Biochemist: The target is a glutaredoxin from Myxococcales: MSASIVVYRTRFCPYCIRANFLLKGKGVPFEEIDVSGDLERRAWLREATGQHTVPQIFINDRSIGGYSELSALDRSGQLDRLLAEEPQR

The starting nanobody is: EVQLVESGGGLVQPGRSLTLSCAASGFTVEKWNMGWYRQAPGKQRELVAAIFMGLIRYADSVKGRFTISRDNAKNSIYLQMNSLRPEDTALYYCARSLGFFNLRYLAVWGQGTQVTVSS

Predicted starting complex, target first:
């Protein structure tokens, strides 16, 4: 089983687009959730992540942050290791 | 059965150093959001440092003085505290969480280790 990946985003979001391209380049399935105008989900995101920006990226239910963090993990080769991990039970 | 055990606290003079250790069992520290919080008397717990794989964050108040690190072979994280000040006096907690920018998110905490910086 590959990692569970969810990206929370808005409709007009350049860094969300960059995150999408990076993950597509890995060839792994991921889900995107559009939170434009969704005050309830945005409030939940702030509580869960400690941030109010998008994208917010969860890998195996762990909030890793946004594009900057995703990119840093990719540059170090650690993203590939994380994506090979099965979801936590 | 997830456990976090802190050690290394003590009484030290201002300007000195201490190293805190947090030994983990029941999970692998490398792939989790790990970090240190501290709680001074009469105050709320505050973030000190967080580590997730290759990502590291520090509170502004400790940048340049404290260093978080991880030893995957010992399944442990550490906090090297240099140039200690009286305001660093606190109970220091190791944490495992689901949030890198919010270590309180579904966190598991250790029991804490006391650091006292006093002349």
């Amino acid at each position: 089983m590959s990692a569970s990946i969810v990206v929370y985003r808005t409709r007009f979001c350049p860094y969300c687009i960059r995150a999408n391209f990076l993950l597509k380049g890995k060839g792994v399935p991921f889900e995107e959730i559009d939170v434009s105008g969704d005050l309830e989900r945005r409030a939940w995101l702030r509580e869960a992540t400690g941030q109010h920006t998008v994208p917010q990226i969860f890998i195996n239910d762990r909030s890793i942050g946004g594009y900057s963090e995703l990119s840093a993990l990719d540059r170090s080769g650690q993203l590939d290791r994380l994506l090979a991990e099965e979801p936590q039970r | 059965e997830v456990q976090l055990v802190e050690s290394g606290g003590g009484l030290v003079q201002p300007g000195r150093s201490l190293t805190l250790s947090c030994a983990a069992s029941g999970f692998t520290v490398e792939k989790w959001n790990m970090g240190w919080y501290r709680q001074a008397p009469g105050k709320q717990r505050e973030l000190v440092a967080a580590i997730f794989m290759g990502l590291i964050r520090y509170a502004d108040s400790v940048k340049g003085r404290f260093t978080i690190s991880r030893d995957n072979a010992k399944n442990s994280i550490y906090l090297q505290m240099n140039s200690l000040r009286p305001e660093d006096t606190a109970l220091y907690y190791c944490a495992r969480s689901l949030g890198f920018f919010n270590l309180r998110y579904l966190a598991v905490w250790g029991q804490g280790t006391q650091v006292t910086v006093s002349s």

How does it sit?

Structural biologist: Its CDR1 and CDR3 hydrogen-bond to the target strand carrying R62 and S63, while CDR2 covers a hydrophobic patch formed by target I64, L73 and L82. Numbering is sequential along each chain, without an antibody scheme. All structures and outcomes here are computed, and none has been measured.

Biochemist: Would K31→S bind more weakly than the start, or more strongly?

Structural biologist: More strongly, the predictions say. This CDR1 position keeps its backbone hydrogen bond to target R62. Lysine only rests against target E85, whereas the short serine hydrogen-bonds to it, which may explain the gain. This becomes the working design.

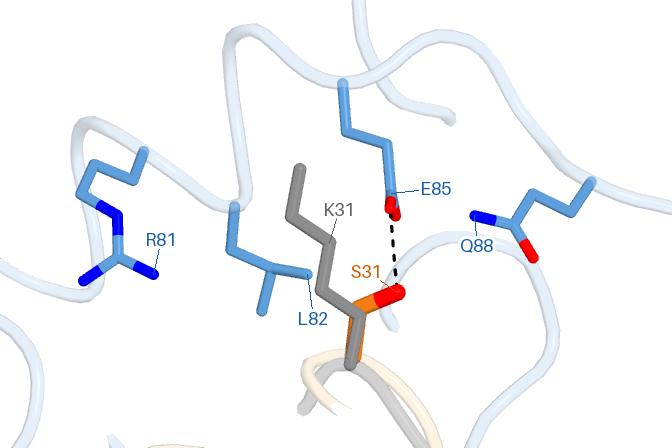
K31→S near target E85 and Q88, with the old side chain gray, the new one orange and target residues blue. In every panel, a dashed line is a polar contact in that particular model; the description keeps to bonds found in a majority of the models.

Biochemist: Is binding diminished with L55→H?

Structural biologist: Yes, sharply, as modelled. In CDR2, leucine lies against E69 and L73 on a target helix. With histidine, no reliable pose emerges, so I can only infer that a polar ring suits that surface poorly. Leucine stays.

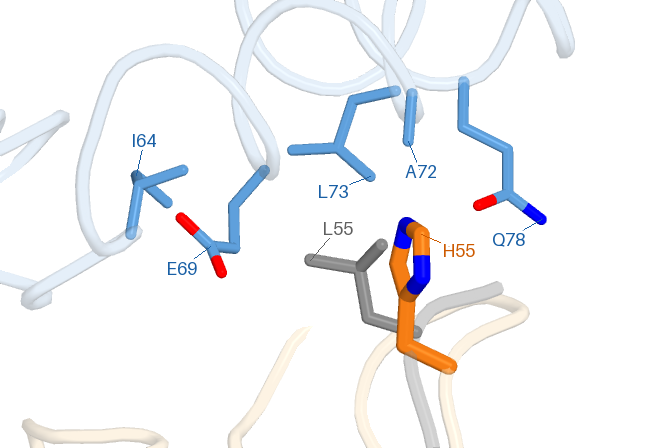
L55→H near target E69, A72 and L73.

Biochemist: Does F101→Y leave binding intact?

Structural biologist: Yes, predicted binding is essentially untouched. Either ring at this CDR3 position meets target Q51, G65 and E69. The hydroxyl adds a hydrogen bond to E69, perhaps only repaying the cost of shedding water. The working design keeps phenylalanine.

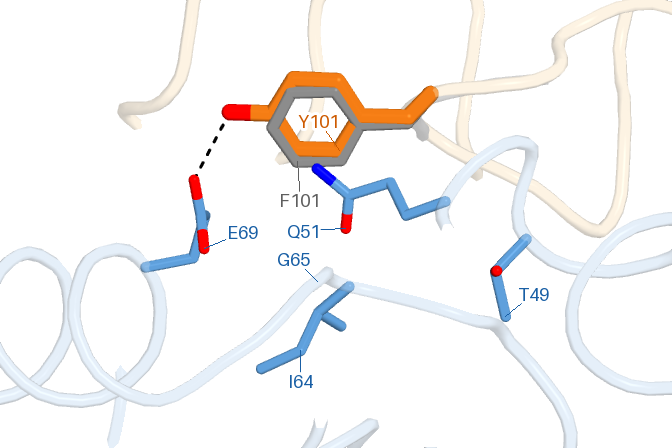
F101→Y near target Q51, G65 and E69.

Biochemist: Which way does binding move with L55→W?

Structural biologist: Steeply downward in the predictions. Leucine's fit against target E69 and L73 gives way to an uncertain placement of the binder. Tryptophan is hydrophobic but much larger, so shape probably matters here. The edit is dropped.

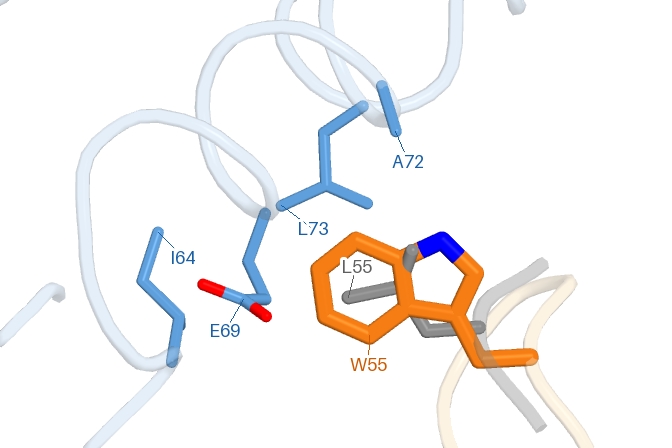
L55→W near target I64, E69 and L73.

Biochemist: Does binding rise after F52→L?

Structural biologist: Yes, computed binding rises. The CDR2 phenylalanine touches target I64, L73 and L82, while leucine retains only I64. Losing contacts doesn't explain a gain, though a smaller side chain might let the loop settle more comfortably. Leucine is carried forward.

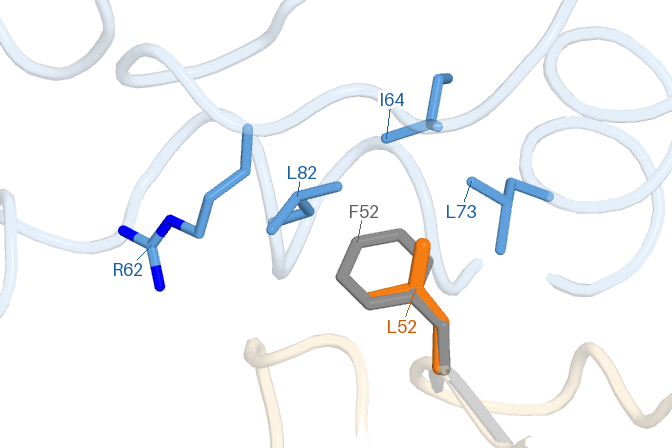
F52→L near target I64, L73 and L82.

Biochemist: What would you anticipate from L98→K?

Structural biologist: A predicted improvement. This CDR3 residue still pairs its backbone with that of target S63, and lysine also lies against target R62. Both are positive, so any benefit may come from their hydrocarbon stems touching while the charges stay apart. Lysine joins the working design.

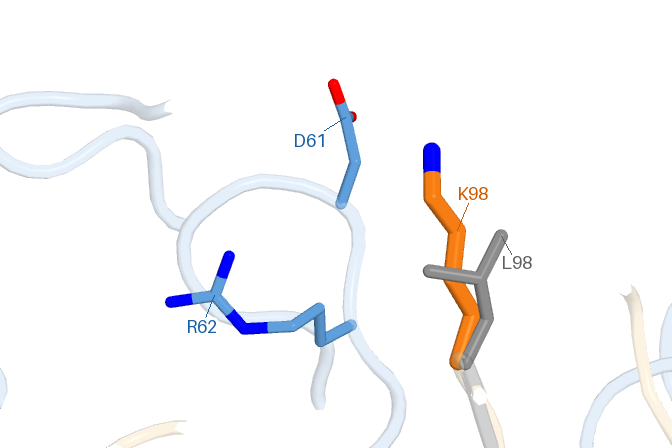
L98→K near target D61 and R62.

Biochemist: Would Y105→F bind more weakly or more strongly?

Structural biologist: Probably neither; the predictions are roughly equal. Both rings at this CDR3 position rest on A48 in a target helix, suggesting that the hydroxyl contributes little. Tyrosine stays.

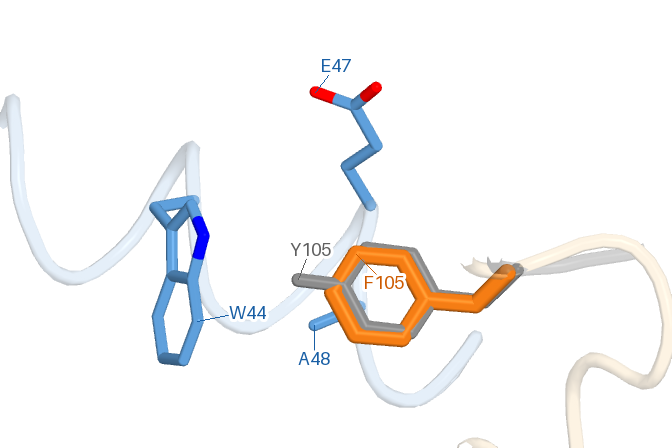
Y105→F near target W44, E47 and A48.

Biochemist: Does W32→S diminish binding?

Structural biologist: Yes, it is expected to. The CDR1 tryptophan lies against target R62, which serine scarcely reaches. A broad aromatic face suits arginine's flat, charged end, and losing it is the likely cost. Tryptophan is retained.

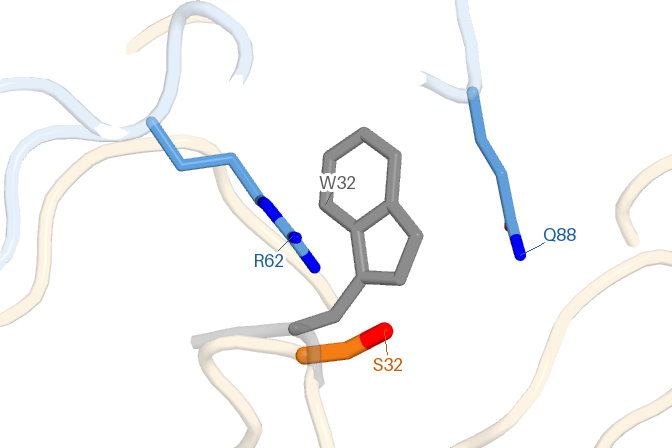
W32→S near target R62 and Q88.

Biochemist: Is binding intact after E30→N?

Structural biologist: Yes, virtually unchanged as modelled. The CDR1 glutamate forms a salt bridge with target R81, while asparagine finds no lasting partner, and binder M53 loses its contact with R81 too. Those interactions seem dispensable, perhaps because water competes for the charges. Glutamate remains.

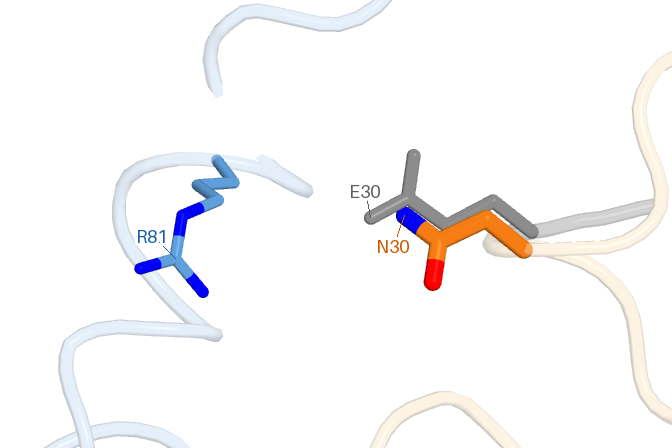
E30→N near target R81.

Biochemist: In which direction does Y105→W shift binding?

Structural biologist: Neither, by prediction. Tryptophan keeps tyrosine's contact with target A48 and also reaches target W44 and F58. The extra packing brings no evident benefit, and the contacts don't say why. The working design keeps tyrosine.

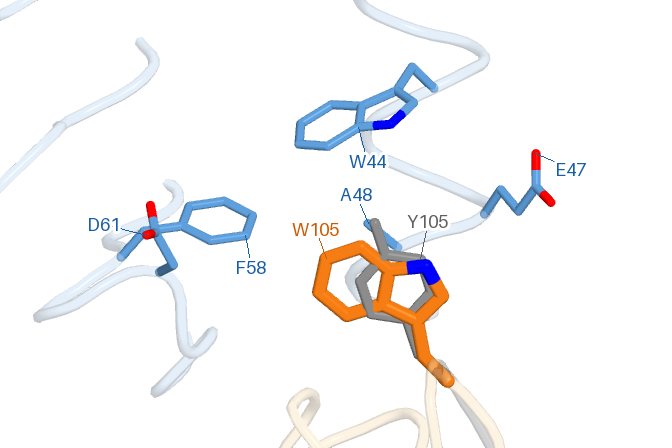
Y105→W near target W44, A48 and F58.

Biochemist: Does binding rise with W32→Y?

Structural biologist: No, predicted binding falls. Tyrosine still leans on target R62, but its smaller ring plausibly covers the arginine less well than tryptophan does. The edit is set aside.

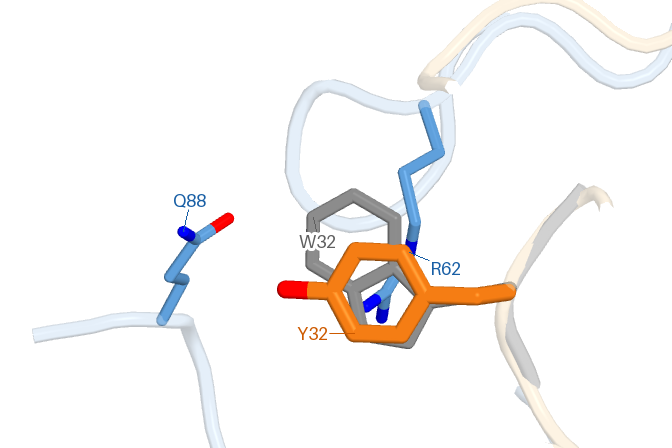
W32→Y near target R62 and Q88.

Biochemist: What outcome would you expect from W32→K?

Structural biologist: A large decline in computed binding. Lysine keeps contact with target R62 and gains a salt bridge to target E85, but puts a positive charge beside that arginine. Repulsion and the missing ring probably outweigh the new bridge. Tryptophan stays.

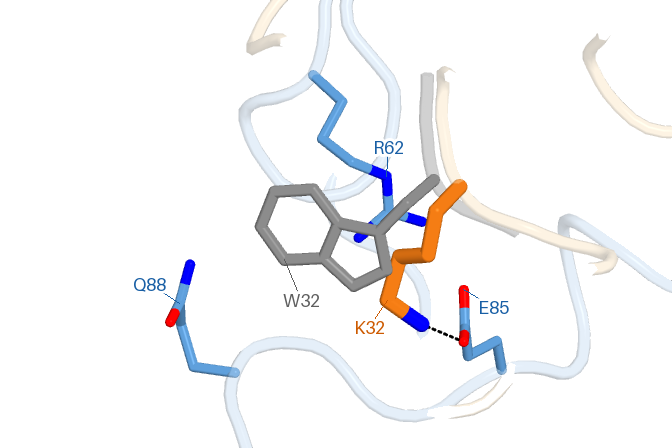
W32→K near target R62, E85 and Q88.

Biochemist: Would N102→F be weaker or stronger than the working design?

Structural biologist: Much weaker, according to the predictions. The CDR3 asparagine hydrogen-bonds to the backbone of target E47, which a phenylalanine side chain cannot do. This design has no dependable pose, so the lost bond and added bulk are only possible causes. Asparagine is kept.

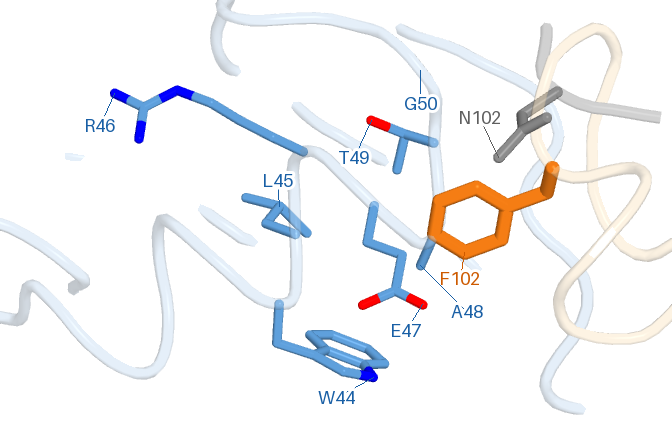
N102→F, overlaid on the earlier design's pose, near target E47, A48 and G50.

Biochemist: With L52 and K98 now in the binder, is binding diminished by L55→H?

Structural biologist: Yes, the predicted loss is again large. Leucine still sits against target E69 and L73, and histidine again leaves the binder's placement unresolved. The intervening edits apparently make this site no more tolerant, so leucine remains.

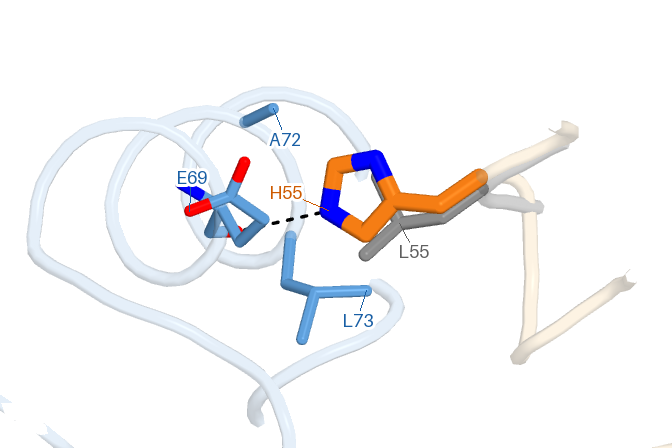
L55→H beside target E69, A72 and L73.

Biochemist: Does G99→A leave binding intact?

Structural biologist: Yes, and it is predicted to improve it. The CDR3 glycine grazes target A48 and S63; alanine also brushes target T49, while binder F100 loses contact with target E69. Such light contacts explain little, but alanine may steady the loop by restricting its backbone. It enters the working design.

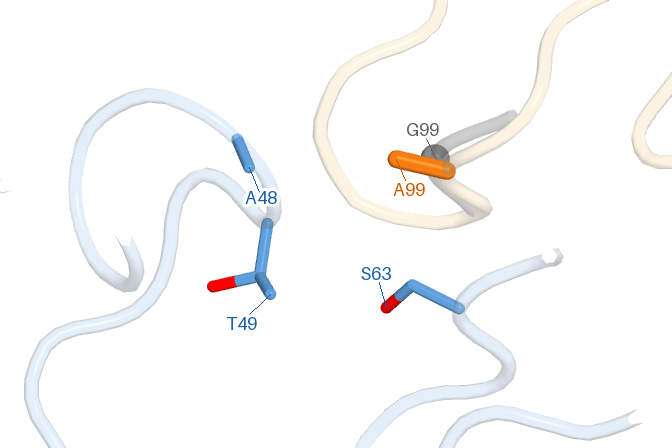
G99→A near target A48, T49 and S63.

Biochemist: On that background, which way does W32→Y take binding?

Structural biologist: Downward: modelled binding deteriorates. Tryptophan now touches and hydrogen-bonds to target Q88 as well as covering target R62. Tyrosine keeps only R62. Since it also fares worse on the earlier background, Q88 is probably just part of the reason. Tryptophan stays.

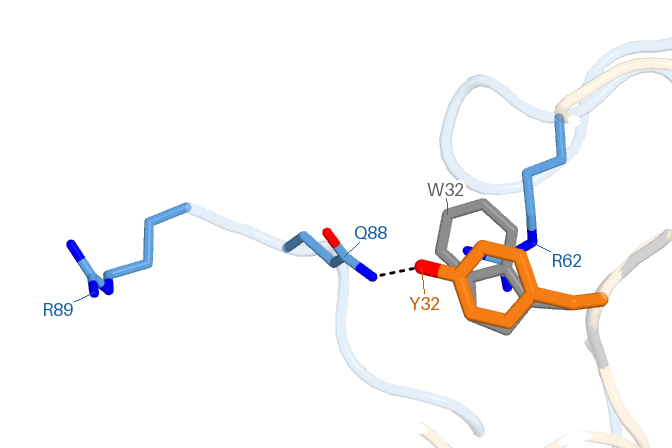
W32→Y near target R62, Q88 and R89.

Biochemist: Does binding rise after F101→V?

Structural biologist: No, it is predicted to fall sharply. Phenylalanine spans target Q51, G65 and E69, whereas valine reaches only Q51. Elsewhere, binder F100 regains target E69, binder N102 adds packing and a backbone hydrogen bond with target T49, and binder W32 loses its packing against target Q88. The gains apparently cannot replace the ring, so phenylalanine stays.

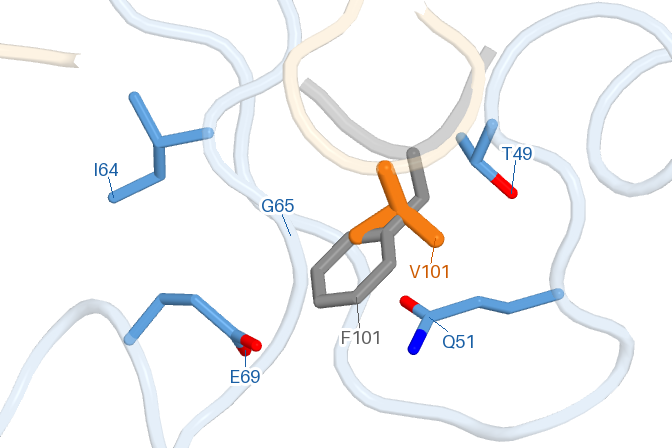
F101→V near target Q51, G65 and E69.

Biochemist: Which design comes out best overall?

Structural biologist: The one combining K31→S, F52→L, L98→K and G99→A. It is predicted to bind far better than the start, with a confidently modelled interface. Its sequence is: EVQLVESGGGLVQPGRSLTLSCAASGFTVESWNMGWYRQAPGKQRELVAAILMGLIRYADSVKGRFTISRDNAKNSIYLQMNSLRPEDTALYYCARSKAFFNLRYLAVWGQGTQVTVSS

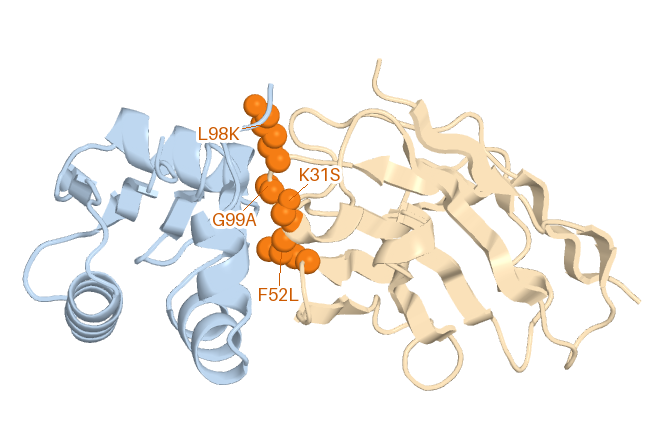
The whole final complex, with the target pale blue, the binder pale orange and side chains that differ from the start as orange spheres.

Biochemist: What does this target want from a binder?

Structural biologist: The predictions favor hydrogen bonds along the target strand, from binder S31 to R62 and from binder N33, K98 and F100 to the S63 backbone. Around these, they favor tryptophan at 32 against target R62, leucine at 55 against target E69 and L73, an aromatic ring at 101 across target Q51, G65 and E69, and asparagine at 102 for the target's E47 backbone. They also prefer a short hydrogen-bonding serine at 31, leucine over phenylalanine at 52, lysine over leucine at 98 and alanine over glycine at 99.

Binder position 30 can spare its charge, and 105 accepts each aromatic tried. The predictions argue against smaller or positive residues at 32, histidine or tryptophan at 55, valine at 101 and phenylalanine at 102. On this surface, an added contact alone is a poor guide to better predicted binding.